Scientist: How does a small helical binder grip a surface where greasy side chains lie among charged and polar ones, all competing with water? The target is a Pasteurellaceae protein annotated as "ATPases of ABC transporters with duplicated ATPase domains-containing protein".

Its sequence is: MKKILLLLLLLTGCAQLTPPTQLVAPQSIDYNNKNYYLISQNDLGSVVRYLYVGQGKSPTNWDTAIEILLDRDQQRSFDERIALRKKAYANQSITDFSTYEQQGFLYNYVIYAPTQQNPNWQIDIAKGKNVENCGFIQYQYSLKLEKTQKLHNMNEQKLRSYFKKYAINKELRHLQALPWQWKCQQ

The starting 66-residue minibinder is: MNEEEKREEYAKRLLKPLIEFVKEQKKKGVTPEEIMRQVLKILIQVFDPDVIDELLSILEKVLKKD

The predicted pose of the binder on its target:
């Protein structure tokens, strides 16, 4: 009985009586003295994904990108989001992440190590907010780090500490200082 | 149909937009590992972790078949 009710709730969770909220998505974003251009928009029902890359870049060759996710669910607390993220990362054996609330924003970072398919490090750093009459919006900055001579000479533990100290902490400070401008159409 | 079969069928209905997204990303040349990272970021917004694990398993199989 409870499992059937939960399944029915999941079936109806994306279909609301009111029109779905829509992000005011610009064609370009300025961040860190660089312009990013919208190249992908995917509405998956309860979540909408917007991908912005630098001039002349593609979905496969960007070195930095901005991703905006709109989660239309306006009921989920930050404590809920933090708990769910921690469990989801653990289930995927992702150990180098942090997710926390600060001053009304949800902050997140994750480090992805290189693999044979993806030989670069990837770091995602994000700031999110519950926006009234809109949803939860996450603004994410992503960077791919190619091996340099300096990075090539470090062991992995030192590399991860280096990324936290010099990339992640820097970008978190930039995001903390960035005025929030993301909203839905009225 | 037993409870596990009902849950699997329900998860497949929720997967349709994600399957199309995964296929679109693959057509653009995005690697399977990067696609699964993108999918994880989407799924953690919406679903409970055990549902996420089941959906990731299904989507990984879709990527391998194509």

Colleague: Every structure and binding effect here is computed rather than measured. The starting design is our baseline, and each candidate is compared with the best so far.

Scientist: What does Y10W/P17F do in the binder's first helix?

Colleague: Predicted binding is weaker. Position 10 has no steady contact as Tyr or Trp. Phe17 keeps proline's contact with target Leu44 and adds Gly45, but binder Thr31 and Glu33 lose hydrogen bonds to target Asn118. Neither replacement can be blamed alone.

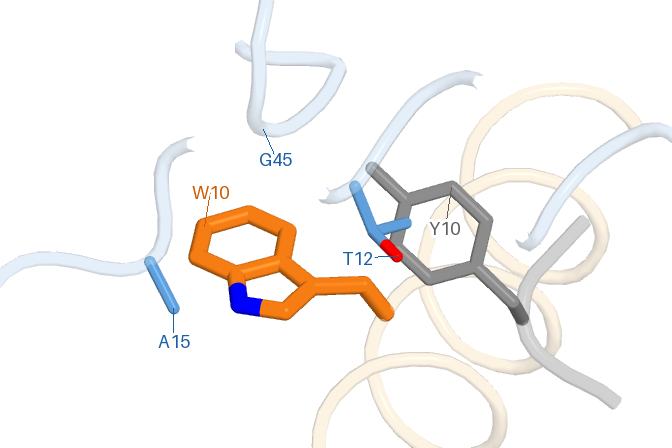
Y10W near target Thr12, Ala15 and Gly45, with the old binder laid onto the new pose, the old side chain gray, the new one orange and target residues blue. Only one of the repeated predictions is pictured each time, with dashes for its possible hydrogen bonds; the text goes by what most predictions agree on, which may be fewer bonds.

Scientist: And I44E, in the second helix?

Colleague: Predicted affinity is far lower. Binder Ile44 rests against target Arg85, Ala88 and Tyr89. Glutamate keeps only Tyr89 of these and hydrogen-bonds to Gln92 and Tyr112, while the binder shifts. The new bonds probably cannot repay placing a charge where a hydrocarbon fits.

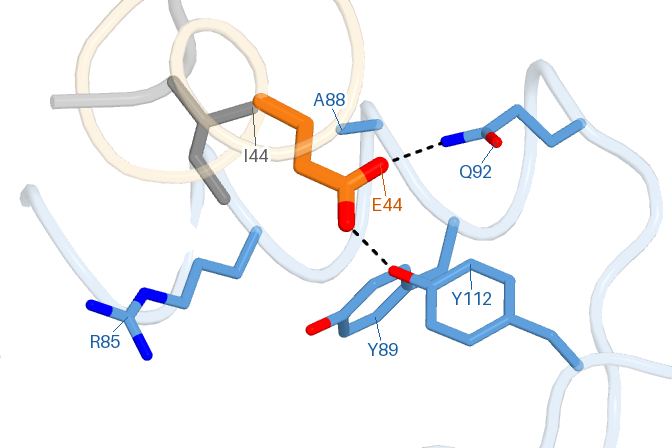
I44E with target Arg85, Ala88, Tyr89, Gln92 and Tyr112.

Scientist: What about E34D in that helix?

Colleague: It is expected to hurt. Aspartate keeps the salt bridge to target Lys144 and gains a hydrogen bond to Asn118, but binder Thr31 and Glu33 lose theirs to that residue. The shorter side chain may disturb this polar network.

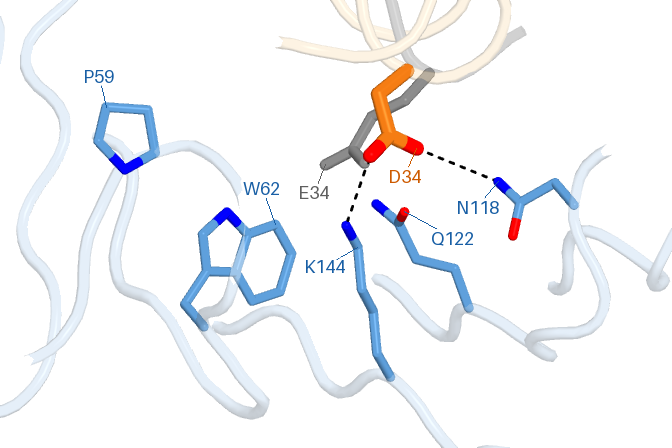
E34D with target Pro59, Trp62, Asn118, Gln122 and Lys144.

Scientist: How does L40A fare, further along?

Colleague: The modelled interaction gets weaker. Binder Leu40 lies against target Gln92, whereas alanine's methyl group has no lasting partner. Binder Glu34 also loses its salt bridge to target Lys144.

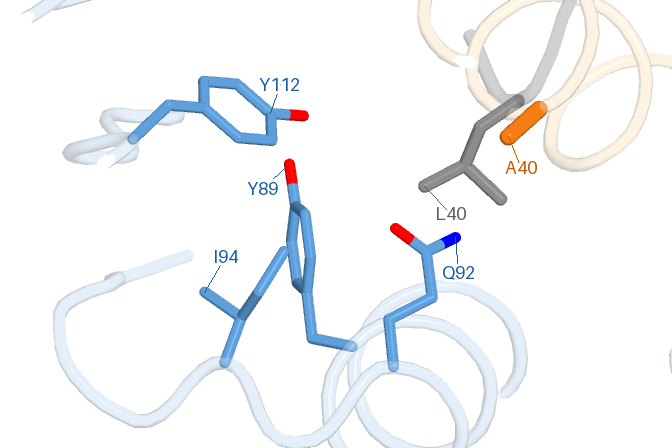
L40A with target Tyr89, Gln92, Ile94 and Tyr112.

Scientist: And R37K, one turn back?

Colleague: The calculation disfavors it. Binder Arg37 leans on target Tyr112 and hydrogen-bonds to Gln122 and the Ala113 backbone. Lysine retains only the Gln122 bond, suggesting that arginine's flat, branched end matters beyond its charge.

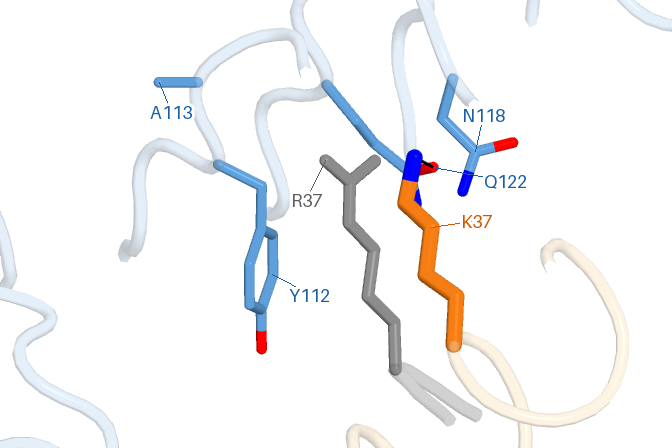
R37K with target Tyr112, Ala113, Asn118 and Gln122.

Scientist: What happens with D48R, in the loop after that helix?

Colleague: Predicted binding is much weaker. Both side chains merely graze target Leu84, so the contacts don't explain it. Repulsion from the target's basic residues is one possibility.

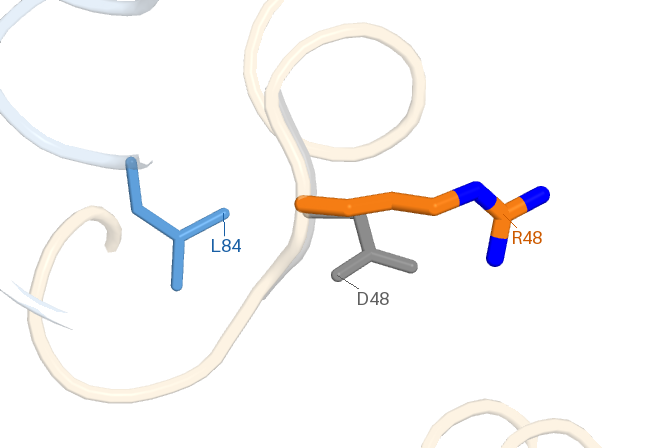
D48R with target Leu84.

Scientist: What about L40V?

Colleague: Predicted affinity is lower. Valine still touches target Gln92, but the binder shifts and its Glu24 and Thr31 lose hydrogen bonds. Taken with alanine, this suggests that leucine's length helps seat the helix.

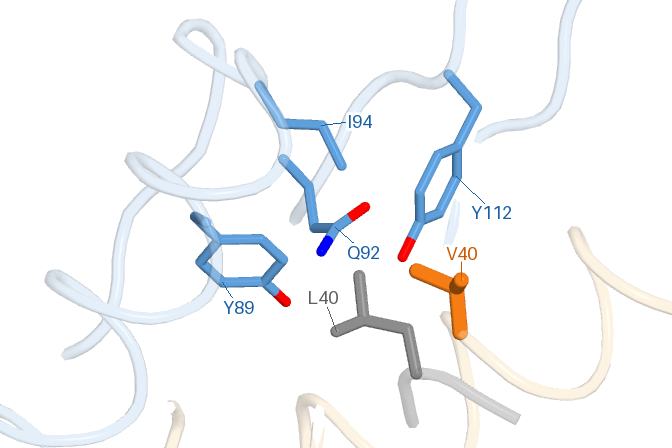
L40V with target Tyr89, Gln92, Ile94 and Tyr112.

Scientist: And F21W, in the first helix?

Colleague: This replacement is expected to hurt. Binder Phe21 spans target Asn42, Leu44 and Arg49. Tryptophan contacts only Asn42, forming a hydrogen bond to it while binder Glu24 loses its own. The larger ring apparently fits less well.

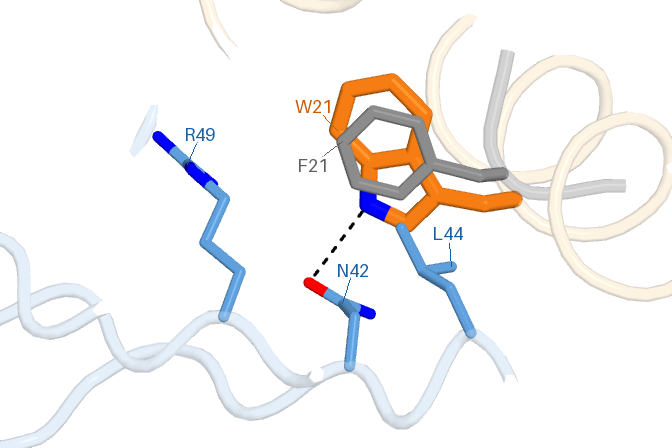
F21W with target Asn42, Leu44 and Arg49.

Scientist: What does I42L do in the second helix?

Colleague: It weakens the modelled interaction. Binder Ile42 touches target Leu44 and Val47, but leucine reaches only Leu44, and binder Gln38 leaves target Arg49. These side chains are isomers, so branching position is the likely cause.

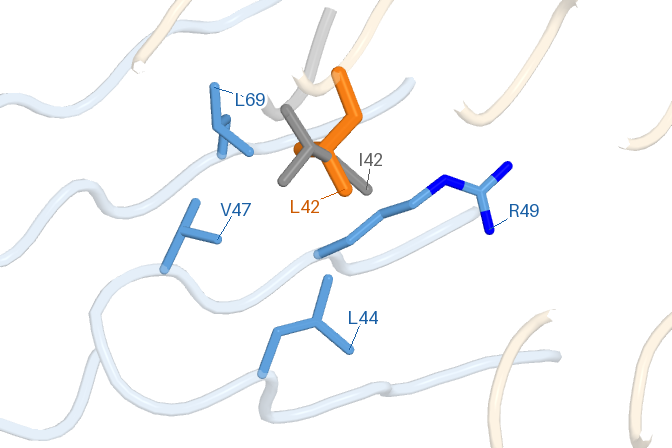
I42L with target Leu44, Val47, Arg49 and Leu69.

Scientist: How about F21T?

Colleague: Predicted binding is weaker. Threonine only brushes target Asn42 and Leu44, misses Arg49, and the binder moves. With both larger and smaller residues disfavored, phenylalanine seems well sized for this surface.

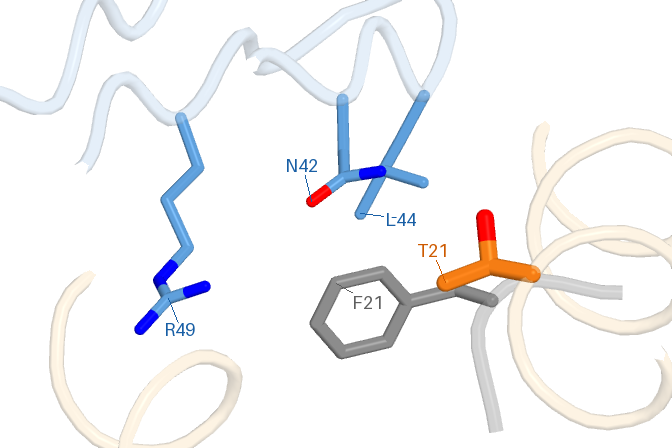
F21T with target Asn42, Leu44 and Arg49.

Scientist: And P49R, in the third helix?

Colleague: It is disfavored by the calculation. Binder Pro49 sits against target Leu84 and Lys87. Arginine trades Leu84 for Asn91, and binder Asp53 loses its hydrogen bond to target Gln92. A compact nonpolar ring plausibly suits this spot better than a positive charge beside lysine.

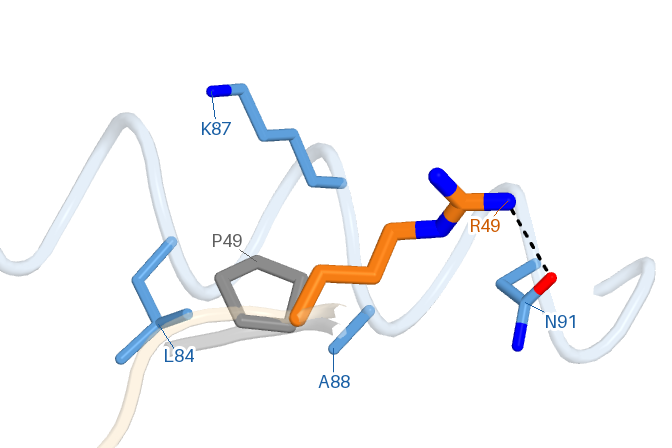
P49R with target Leu84, Lys87, Ala88 and Asn91.

Scientist: What does P17A do?

Colleague: Predicted binding is stronger, and this becomes the baseline. Alanine touches target Leu44 just as proline does, so contacts don't explain the gain. It may steady the binder's first helix by supplying the backbone hydrogen-bond donor that proline lacks.

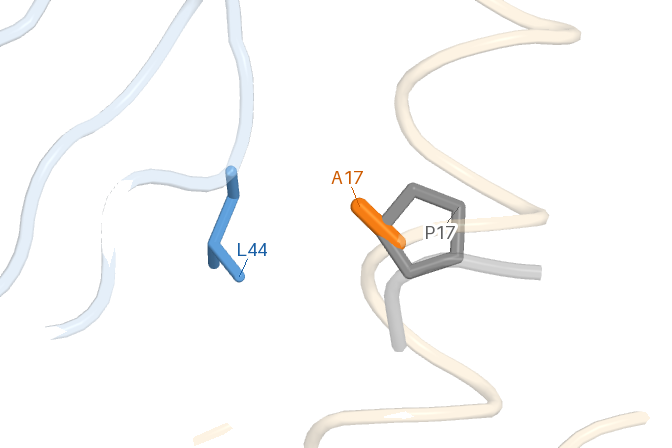
P17A with target Leu44.

Scientist: And E33T, near the second helix's start?

Colleague: It is expected to help, and joins P17A in the baseline. Binder Glu33 hydrogen-bonds to target Thr115 and Asn118. Threonine gives up those bonds but hydrogen-bonds to Gln117, including through the backbone, and rests against Asn118. Binder Pro32 now meets target Gln117 too, so a short polar side chain may let this loop nestle closer.

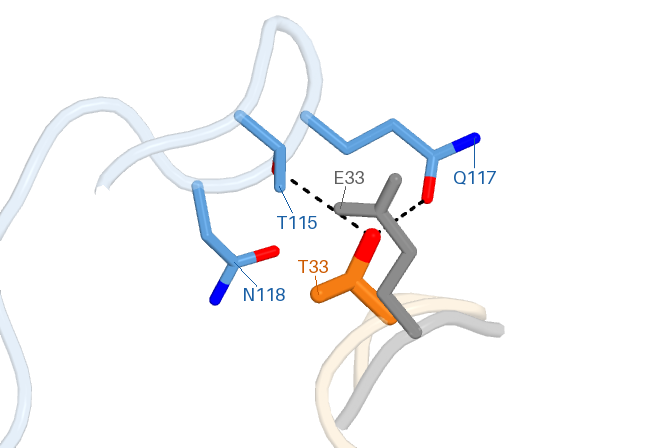
E33T with target Thr115, Gln117 and Asn118.

Scientist: What about L14M/Q45L, across the first two helices?

Colleague: Predicted affinity is higher, and both are carried forward. Binder Met14 keeps leucine's contact with target Leu44 and adds Val47. Binder Gln45 touches target Asp71 and hydrogen-bonds to Arg81, with a backbone bond to Arg76. Leu45 holds both arginines through its backbone, keeps Asp71 and adds Val47, Leu69 and Phe136. Covering more nonpolar surface probably helps, though the credit cannot be divided.

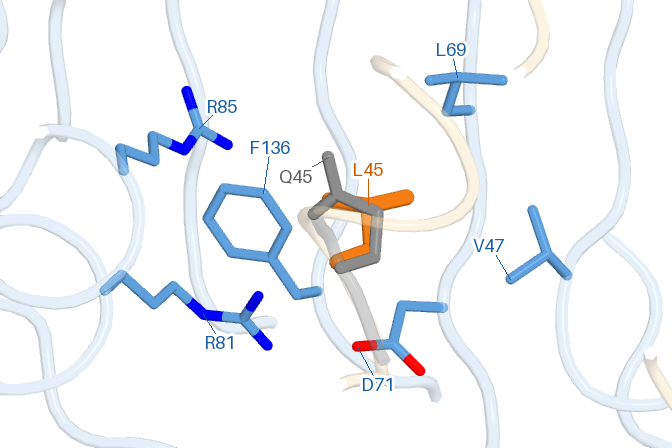
Q45L with target Val47, Leu69, Asp71, Arg81, Arg85 and Phe136.

Scientist: How does E34Q compare?

Colleague: Predicted binding is about the same, so the baseline stays. Glutamine exchanges the salt bridge to target Lys144 for a hydrogen bond to Gln122, and binder Lys41 loses its bridge to target Glu67. Given the aspartate result, length may matter more than charge at position 34.

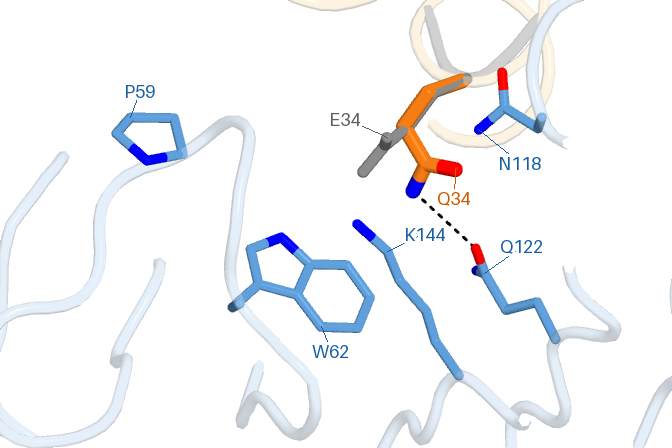
E34Q with target Pro59, Trp62, Asn118, Gln122 and Lys144.

Scientist: And E34Q/V46P?

Colleague: The modelled interaction is essentially unchanged, and neither is kept. Gln34 makes the same exchange. Binder Pro46, ending the second helix, preserves valine's backbone bond to target Arg76 and adds contact with Val47. Binder Arg7 comes near target Arg76, however, and that pairing of like charges may offset any gain.

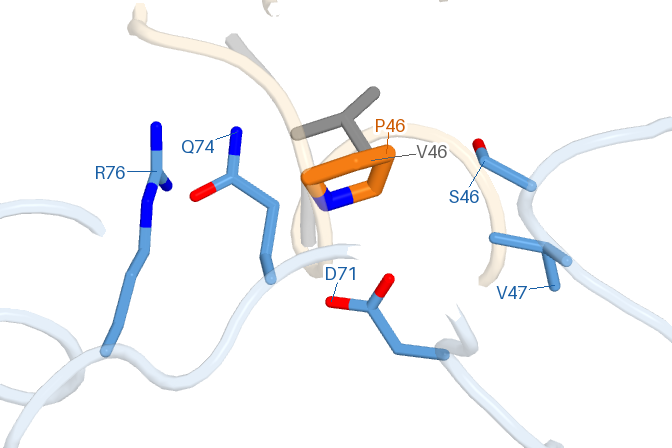
V46P with target Ser46, Val47, Asp71, Gln74 and Arg76.

Scientist: What about V30I, in the loop before the second helix?

Colleague: Predicted affinity holds about level, so valine stays. It skims target Pro59 and Thr60, while isoleucine settles against Pro59. That extra contact apparently contributes little.

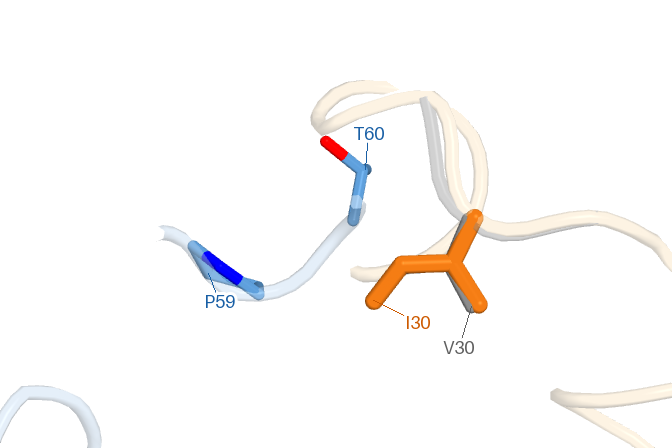
V30I with target Pro59 and Thr60.

Scientist: Which design comes out best overall?

Colleague: The one carrying L14M/P17A/E33T/Q45L. Its predicted binding is far stronger than the starting design's, and its interface is modelled with confidence.

Its sequence is: MNEEEKREEYAKRMLKALIEFVKEQKKKGVTPTEIMRQVLKILILVFDPDVIDELLSILEKVLKKD

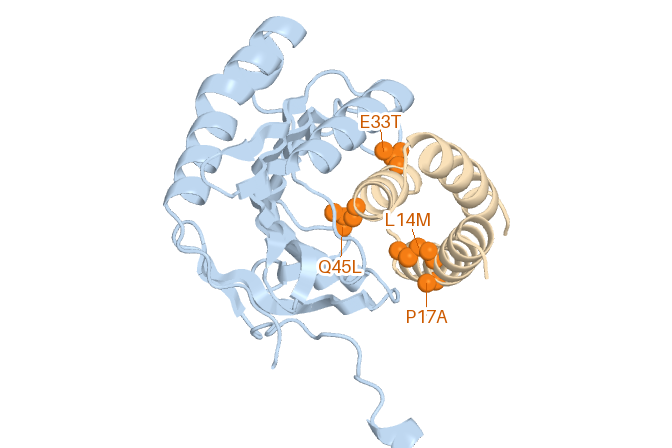
The final complex, with the target pale blue, the binder pale orange and side chains that differ from the start as orange spheres.

Scientist: So what does this target want from a binder?

Colleague: The predictions favor well-fitted nonpolar side chains surrounded by polar contacts. Binder Met14, Ala17, Phe21 and Ile42 gather around target Leu44, and Leu45 covers Val47, Leu69 and Phe136, although Met14 and Leu45 are supported only as a pair. Binder Leu40, Ile44 and Pro49 line the target helix running from Leu84 to Gln92.

On the polar side, they favor a short threonine at binder position 33, glutamate or glutamine at 34, and arginine at 37. The best model also pairs binder Lys41 with target Glu67 and Asp124, and binder Asp48 with target Arg76.

Above all, they argue against glutamate at binder position 44 and arginine at 48. They also disfavor arginine at 49, lysine at 37, shortening 34 or 40, resizing Phe21 and moving the branch of Ile42.